Nanobody design against an archaeal Roadblock/LAMTOR2 protein

The target was a Roadblock/LAMTOR2 domain-containing protein from Archaea, possibly one domain of a longer chain. Its site brought together the two ends of the sequence, each contributing loop and helix residues to a largely nonpolar surface.

Target sequence: MTSWVHPSIVKAAIVGEVAAIEGVSWCAISSIEGFIHEVEGAPAMFLEGIGSLVPSILNTASILLSNIELGKPRIVTLNGVDGILVVATINDSYSIVCKTKKGANLGMVRKQIKIACENLLPLL

Starting nanobody: EVQLVESGGGLVQPGRSLTLSCAASGFTISRYQMGWYRQAPGKQRELVAAILVTYIYYADSVKGRFTISRDNAKNSIYLQMNSLRPEDTALYYCAALDVQTDIEYWGQGTQVTVSS

Co-folded model of the target and the binder:
Amino acid sequence: MTSWVHPSIVKAAIVGEVAAIEGVSWCAISSIEGFIHEVEGAPAMFLEGIGSLVPSILNTASILLSNIELGKPRIVTLNGVDGILVVATINDSYSIVCKTKKGANLGMVRKQIKIACENLLPLL
Amino acid sequence: EVQLVESGGGLVQPGRSLTLSCAASGFTISRYQMGWYRQAPGKQRELVAAILVTYIYYADSVKGRFTISRDNAKNSIYLQMNSLRPEDTALYYCAALDVQTDIEYWGQGTQVTVSS
Repeated sequence: MTSWVHPSIVKAAIVGEVAAIEGVSWCAISSIEGFIHEVEGAPAMFLEGIGSLVPSILNTASILLSNIELGKPRIVTLNGVDGILVVATINDSYSIVCKTKKGANLGMVRKQIKIACENLLPLL
Repeated sequence: EVQLVESGGGLVQPGRSLTLSCAASGFTISRYQMGWYRQAPGKQRELVAAILVTYIYYADSVKGRFTISRDNAKNSIYLQMNSLRPEDTALYYCAALDVQTDIEYWGQGTQVTVSS
């Protein structure tokens, strides 16, 4: 009999650590198919309109980086006038997507996202 | 080719400590959920402690007394058992779960006996 810890609890905790950083509005896992998973910091419905756009951004980044011989994308940062969106690849199928407010400590956020990607990799 | 080999069991007096070790081969423990189970005579096997990535679980009966740890360089996990009680007497198993396939691997167990 096995009463193992369910991986979804661990994935939610890892994403939640990013979402808990001051200035982070929400953090989620995004799939290449356009699905949003493990949303922390906001209701999942807030993200329904962006699911397919993340793979599109990453595909365009991949083409660009490949053409200039820089390999696969690791992180894409979009600076808007009211905040920042960070997309970081975990593997070929999954990414972290994180929204911050203006004034968030981007260095701390990117550092925790890197840790989260490393910790999520064996789970996805 | 996957193997889990426990060691460190024995007979100890109540209140004393023991450290169990589990050496894994054939896979990298950092990619698995690793755990310690125990089975006392006449009882069902129960999860004592588990580690998955950074998450650690302890059964209520051992929380505060037992500590699970991982050494990736030695591909091993440990169970530090402090303030041992007679009810901790059991055969202790190291176990691994591949979270992608749900395939489980089990060691042969190491006996811990806590008695005066």

All structures and binding effects described here were predicted by computer, and none was measured in a laboratory. Residues are numbered sequentially along each chain, without an antibody numbering scheme. Each variant was made from, and compared with, the parent sequence, meaning the best design up to that point.

1. Changing A to F at position 96 and E to L at position 104, both in CDR3, gave a predicted loss. Binder A96 had only grazed target W4, while binder E104 had hydrogen-bonded to it. The variant could not be placed reliably. Leucine cannot make that side-chain bond, though the bulk of phenylalanine may also have mattered.

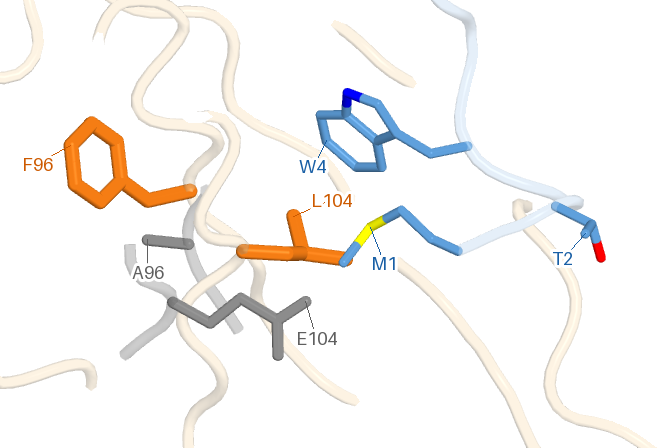
A to F at position 96 and E to L at position 104, with old side chains in gray, new ones in orange and target M1, T2 and W4 in blue. Dashes in these pictures mark polar contacts in a single prediction; some don't hold up in repeat predictions, and the text doesn't count them.

2. In CDR2, L to F at position 52 with Y to I at position 55 produced a predicted loss. Binder L52 had rested against target V10 and L123, and binder Y55 against target V5, I9 and V10. No dependable arrangement emerged. Both replacements were hydrophobic, suggesting that shape mattered on this nonpolar patch.

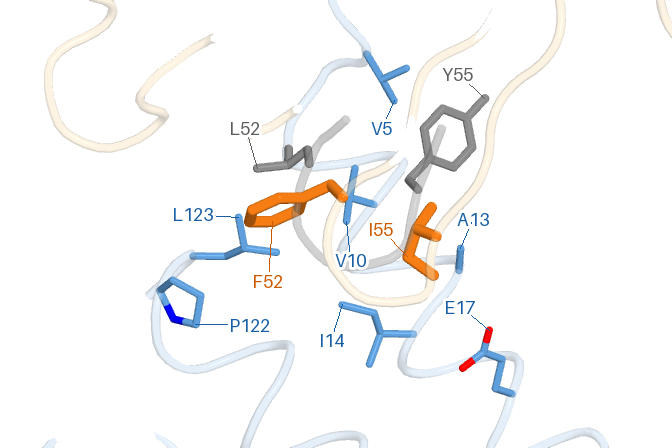
L to F at position 52 and Y to I at position 55, with target V5, V10, A13 and L123.

3. V to T at position 53 and Y to L at position 55 led to a predicted loss. Binder V53 had contacted target N119 and L123, and binder Y55 had covered the patch around target V10. Removing the broad aromatic ring was a plausible cost, but the variant's placement was uncertain and neither change was isolated.

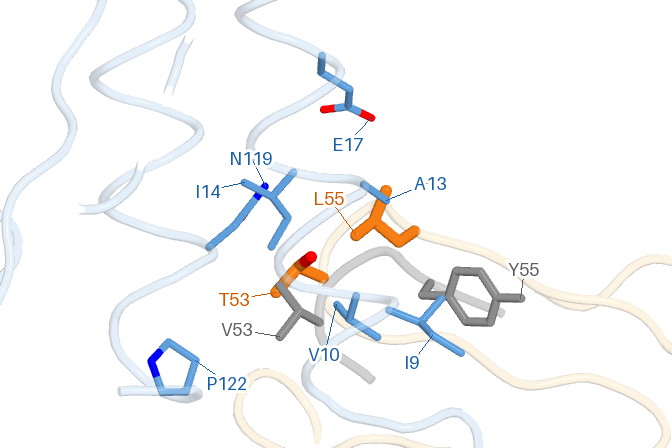
V to T at position 53 and Y to L at position 55, with target I9, V10 and N119.

4. Q to K at position 33, in CDR1, and A to I at position 96 brought a predicted loss. Binder Q33 had lain against target W4 and V5 and hydrogen-bonded to the latter's backbone, whereas binder A96 had made little contact. The new complex was poorly defined. Either a charged lysine or a branched isoleucine may have disturbed the fit.

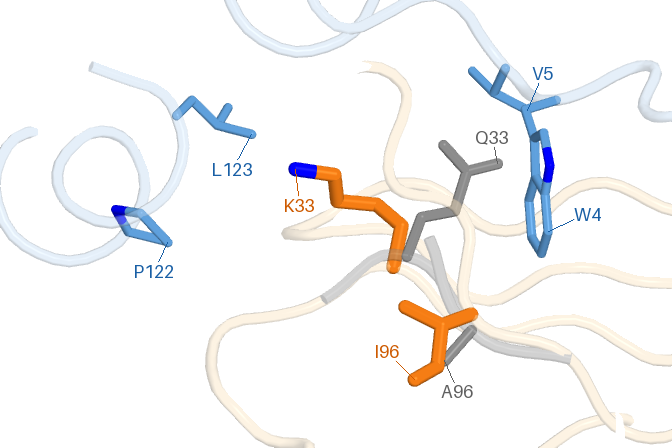
Q to K at position 33 and A to I at position 96, overlaid on the earlier pose with target W4 and V5.

5. G to M at position 35, in CDR1, was a predicted loss. The binder's glycine had just brushed target W4, and with methionine no trustworthy pose was found. A long side chain may have filled space that the tryptophan needed.

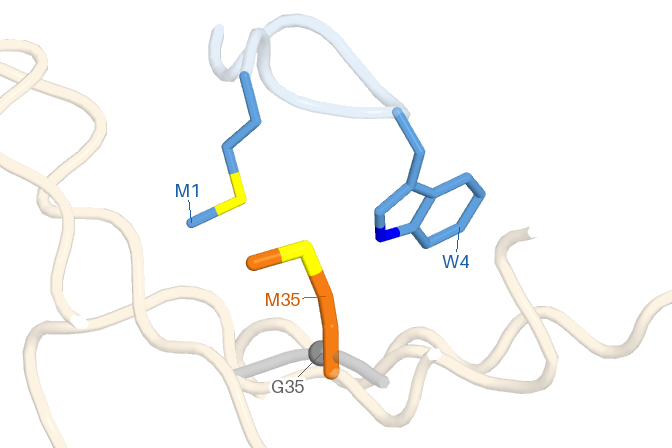
G to M at position 35, with target M1 and W4.

6. Changing T to S at position 54, in CDR2, resulted in a predicted loss. Binder T54 had made only marginal contact with target N119, and the variant had no reliable placement. Serine keeps the hydroxyl and drops a methyl group; the contacts did not explain the cost.

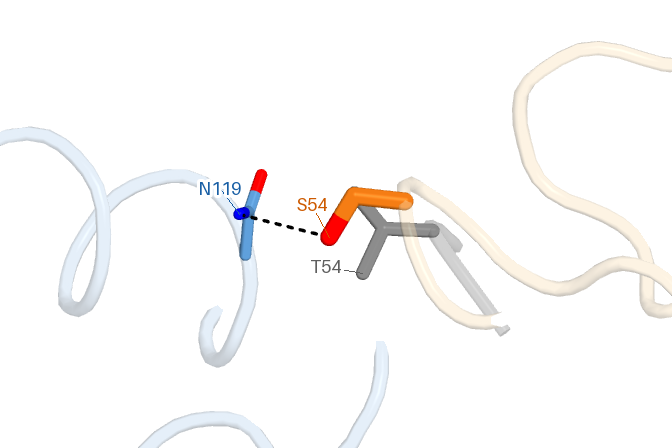
T to S at position 54, with target N119.

7. I to V at position 29, in CDR1, and L to Q at position 97, in CDR3, gave a large predicted gain. Binder position 29 had no persistent target contact before or after, while both residues at 97 lay against target W4. Glutamine may have suited a partly exposed ring, or valine may have helped CDR1 settle, but the contacts did not distinguish these possibilities. Both changes entered the parent sequence.

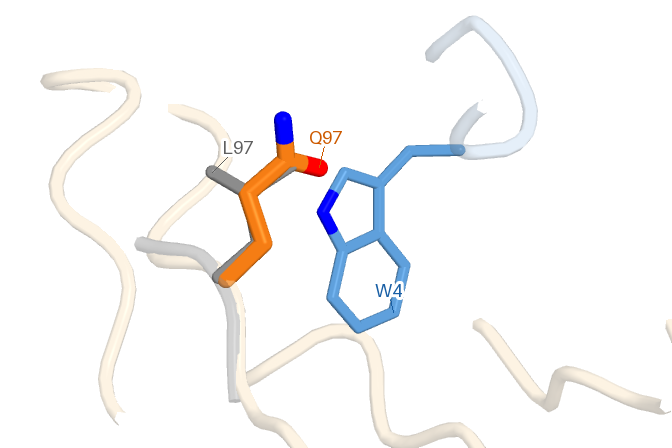
L to Q at position 97, with target W4.

8. Q to Y at position 33 and A to V at position 50, in CDR2, caused a large predicted loss. Binder Q33 had bonded to the backbone of target V5, a residue that binder A50 scarcely reached. The variant could not be positioned with confidence. Both replacements added bulk and may have crowded the target's N-terminal loop.

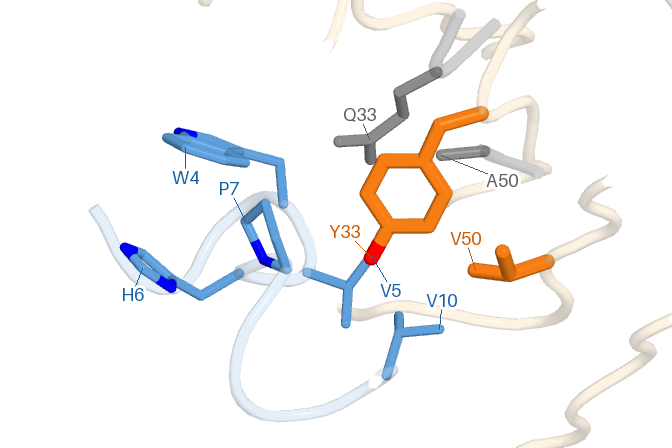
Q to Y at position 33 and A to V at position 50, with target W4, V5 and P7.

9. R to I at position 31, in CDR1, left the prediction essentially unchanged. Both side chains merely skimmed target P122, which may explain why removing the charge was tolerated. Elsewhere, binder Y37 lost a hydrogen bond to target W4. The parent sequence was retained.

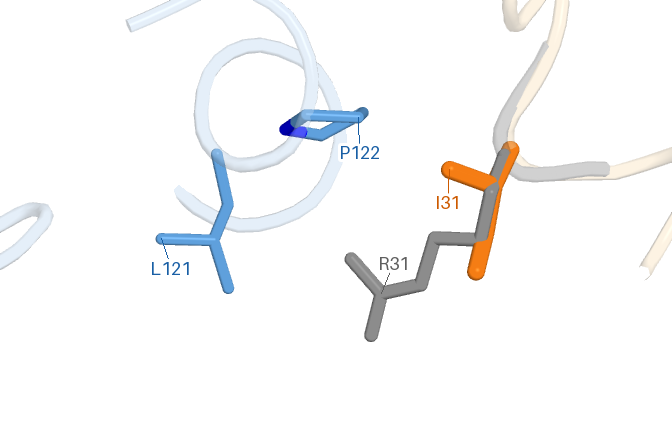
R to I at position 31, with target L121 and P122.

10. V to S at position 53 and Q to H at position 100, in CDR3, yielded a predicted gain. Binder S53 traded valine's packing against target N119 and L123 for a hydrogen bond to the N119 backbone. Binder H100 preserved glutamine's bond to the backbone of target P122 and added packing against target L123 and L124. Binder Y55 also reached target A13. Either the small hydroxyl or the ring able to both bond and pack could have helped, and both were carried forward.

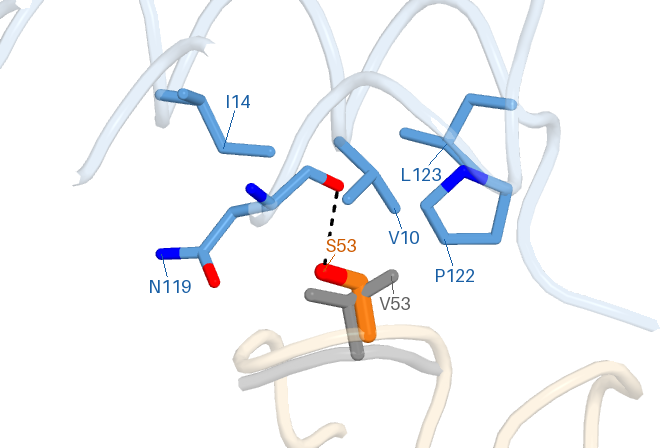
V to S at position 53, with target N119, P122 and L123.

11. With Y to D at position 55 and E to S at position 104, the result was a large predicted loss. Binder Y55 had spanned target V5, I9, V10 and A13, while binder E104 had bonded to and leaned on target W4. No convincing pose remained. A charged aspartate probably suited the nonpolar patch poorly, and serine may have been too short to reach the tryptophan.

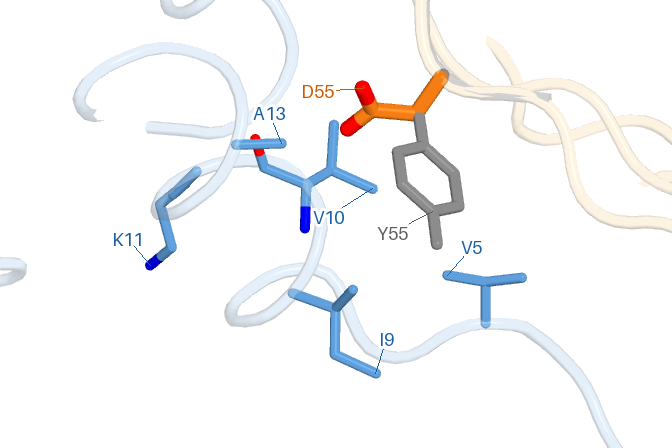
Y to D at position 55, overlaid on the earlier pose with target V5, I9, V10 and A13.

12. T to L at position 54 and A to P at position 95, in CDR3, came out as a predicted loss. Binder L54 kept contact with target N119 and added target I14, while binder P95 met target W4 as alanine had. These contacts did not explain the loss. Proline may have strained the backbone, or the missing hydroxyl at 54 may have mattered.

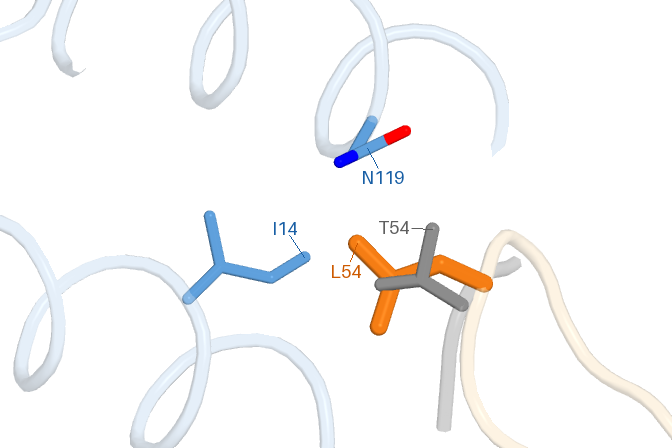
T to L at position 54, with target I14 and N119.

13. Changing S to A at position 53 and Y to I at position 55 produced a large predicted loss. Alanine lacked the hydroxyl with which binder S53 could bond to the backbone of target N119, and isoleucine offered less reach than tyrosine across target V5, I9, V10 and A13. Either could have contributed, though the new geometry was too uncertain to interpret.

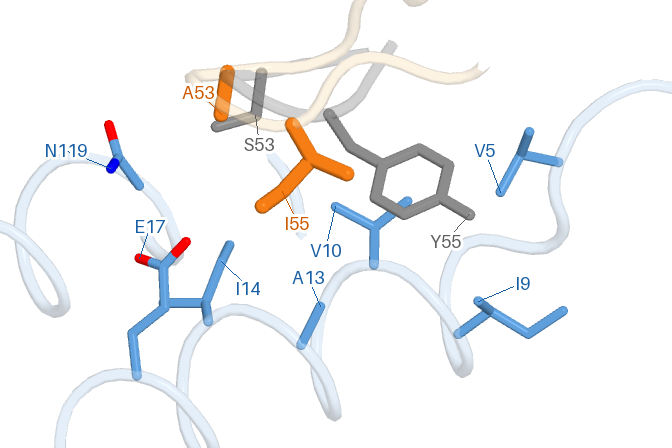
S to A at position 53 and Y to I at position 55, with target V5, V10, A13 and N119.

14. R to Y at position 31 together with L to F at position 52 gave a large predicted loss. Binder position 31 stayed at the fringe of target P122, and binder F52 touched target P7, V10 and L123 just as leucine had. However, binder H100 lost its packing against target L123, so the added rings may have shifted the fit nearby.

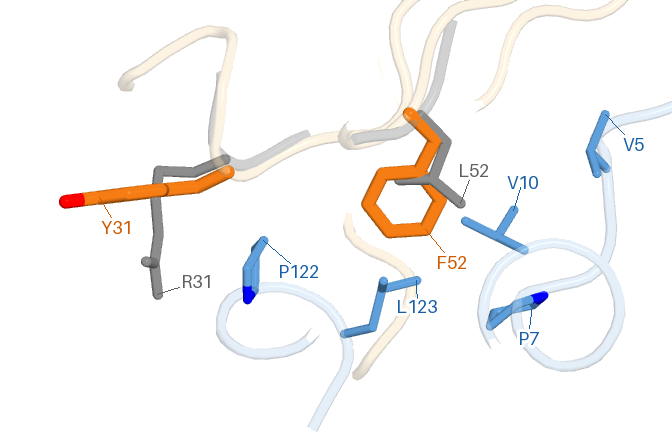
R to Y at position 31 and L to F at position 52, with target P7, V10, P122 and L123.

15. R to V at position 31 and Q to E at position 33 amounted to a large predicted loss. Binder V31 hardly met target P122, and binder E33 retained the packing on target W4 and V5 and the backbone bond. Binder H100 again came away from target L123. Partly burying a negative charge may have been costly, although the two changes were not separated.

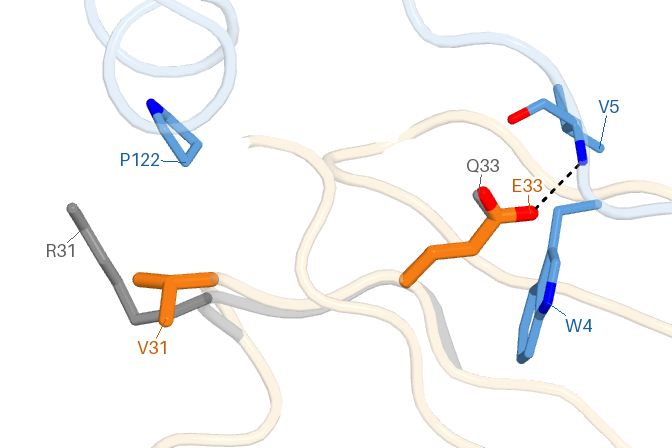
R to V at position 31 and Q to E at position 33, with target W4, V5 and P122.

16. Q to M at position 97 brought a large predicted loss. Methionine still lay against target W4, but binder Y55 lost contact with target A13, and binder H100 with target L123. This single change showed that the predictions preferred glutamine to a nonpolar residue of similar length, perhaps because its amide helped seat the whole binder.

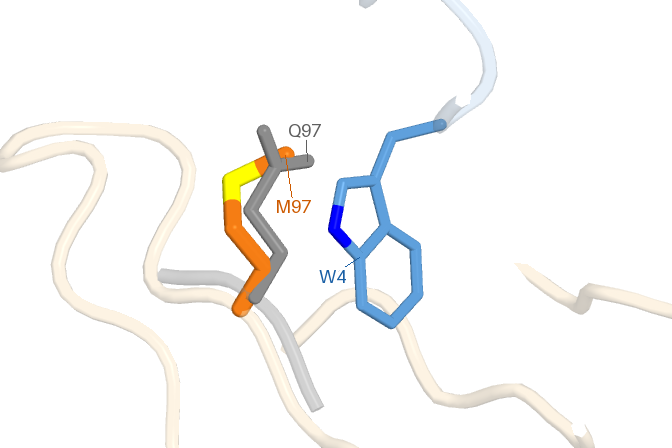
Q to M at position 97, with target W4.

17. T to S at position 54 gave a predicted gain. In this parent sequence, binder T54 already packed against target N119; serine kept that contact and added a hydrogen bond, and it was carried forward. The same change had been a loss in variant 6, so the intervening changes, perhaps including the neighboring S53, had probably positioned the loop to use it.

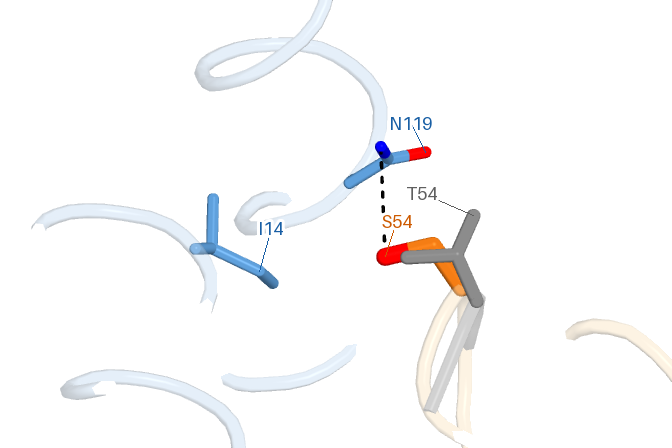
T to S at position 54, with target I14 and N119.

Variant 17 was the best design overall, with a confidently modelled interface and a large predicted gain over the start. It carried I to V at position 29, V to S at position 53, T to S at position 54, L to Q at position 97 and Q to H at position 100.

Final sequence: EVQLVESGGGLVQPGRSLTLSCAASGFTVSRYQMGWYRQAPGKQRELVAAILSSYIYYADSVKGRFTISRDNAKNSIYLQMNSLRPEDTALYYCAAQDVHTDIEYWGQGTQVTVSS

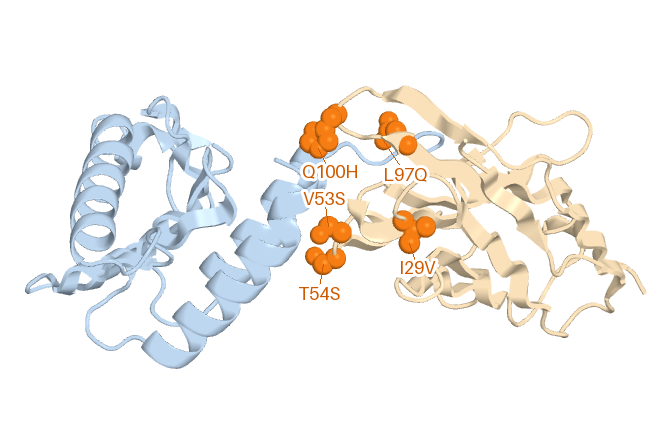
The whole final complex, with the target in pale blue, the binder in pale orange and side chains that differ from the start as orange spheres.

Around target W4 and V5, the predictions favored side chains that combined packing with polar groups: neutral glutamines at binder positions 33 and 97, framework Y37, and E104, with small G35 and A95 apparently leaving room. Binder L47 and Y57 extended the contact to target S3 and M1, respectively. Along the nonpolar helix from target P7 to A13, they favored binder L52, V99 and the broad ring of Y55. At the target's C-terminal end, they favored small hydroxyl side chains at binder positions 53 and 54, bonding to target N119, and binder H100, bonding to target P122 while covering the terminal leucines. Serine at 54 helped only once the other retained changes were present.

The predictions argued most directly against methionine at binder positions 35 and 97. Variants that replaced binder Q33, Y55 or E104, enlarged A50, L52 or A96, or put proline at 95 also lost, although those changes came in pairs and their individual costs remained uncertain. Overall, the predictions favored close fit and well-placed hydrogen bonds over added hydrophobic bulk, even on this largely nonpolar site.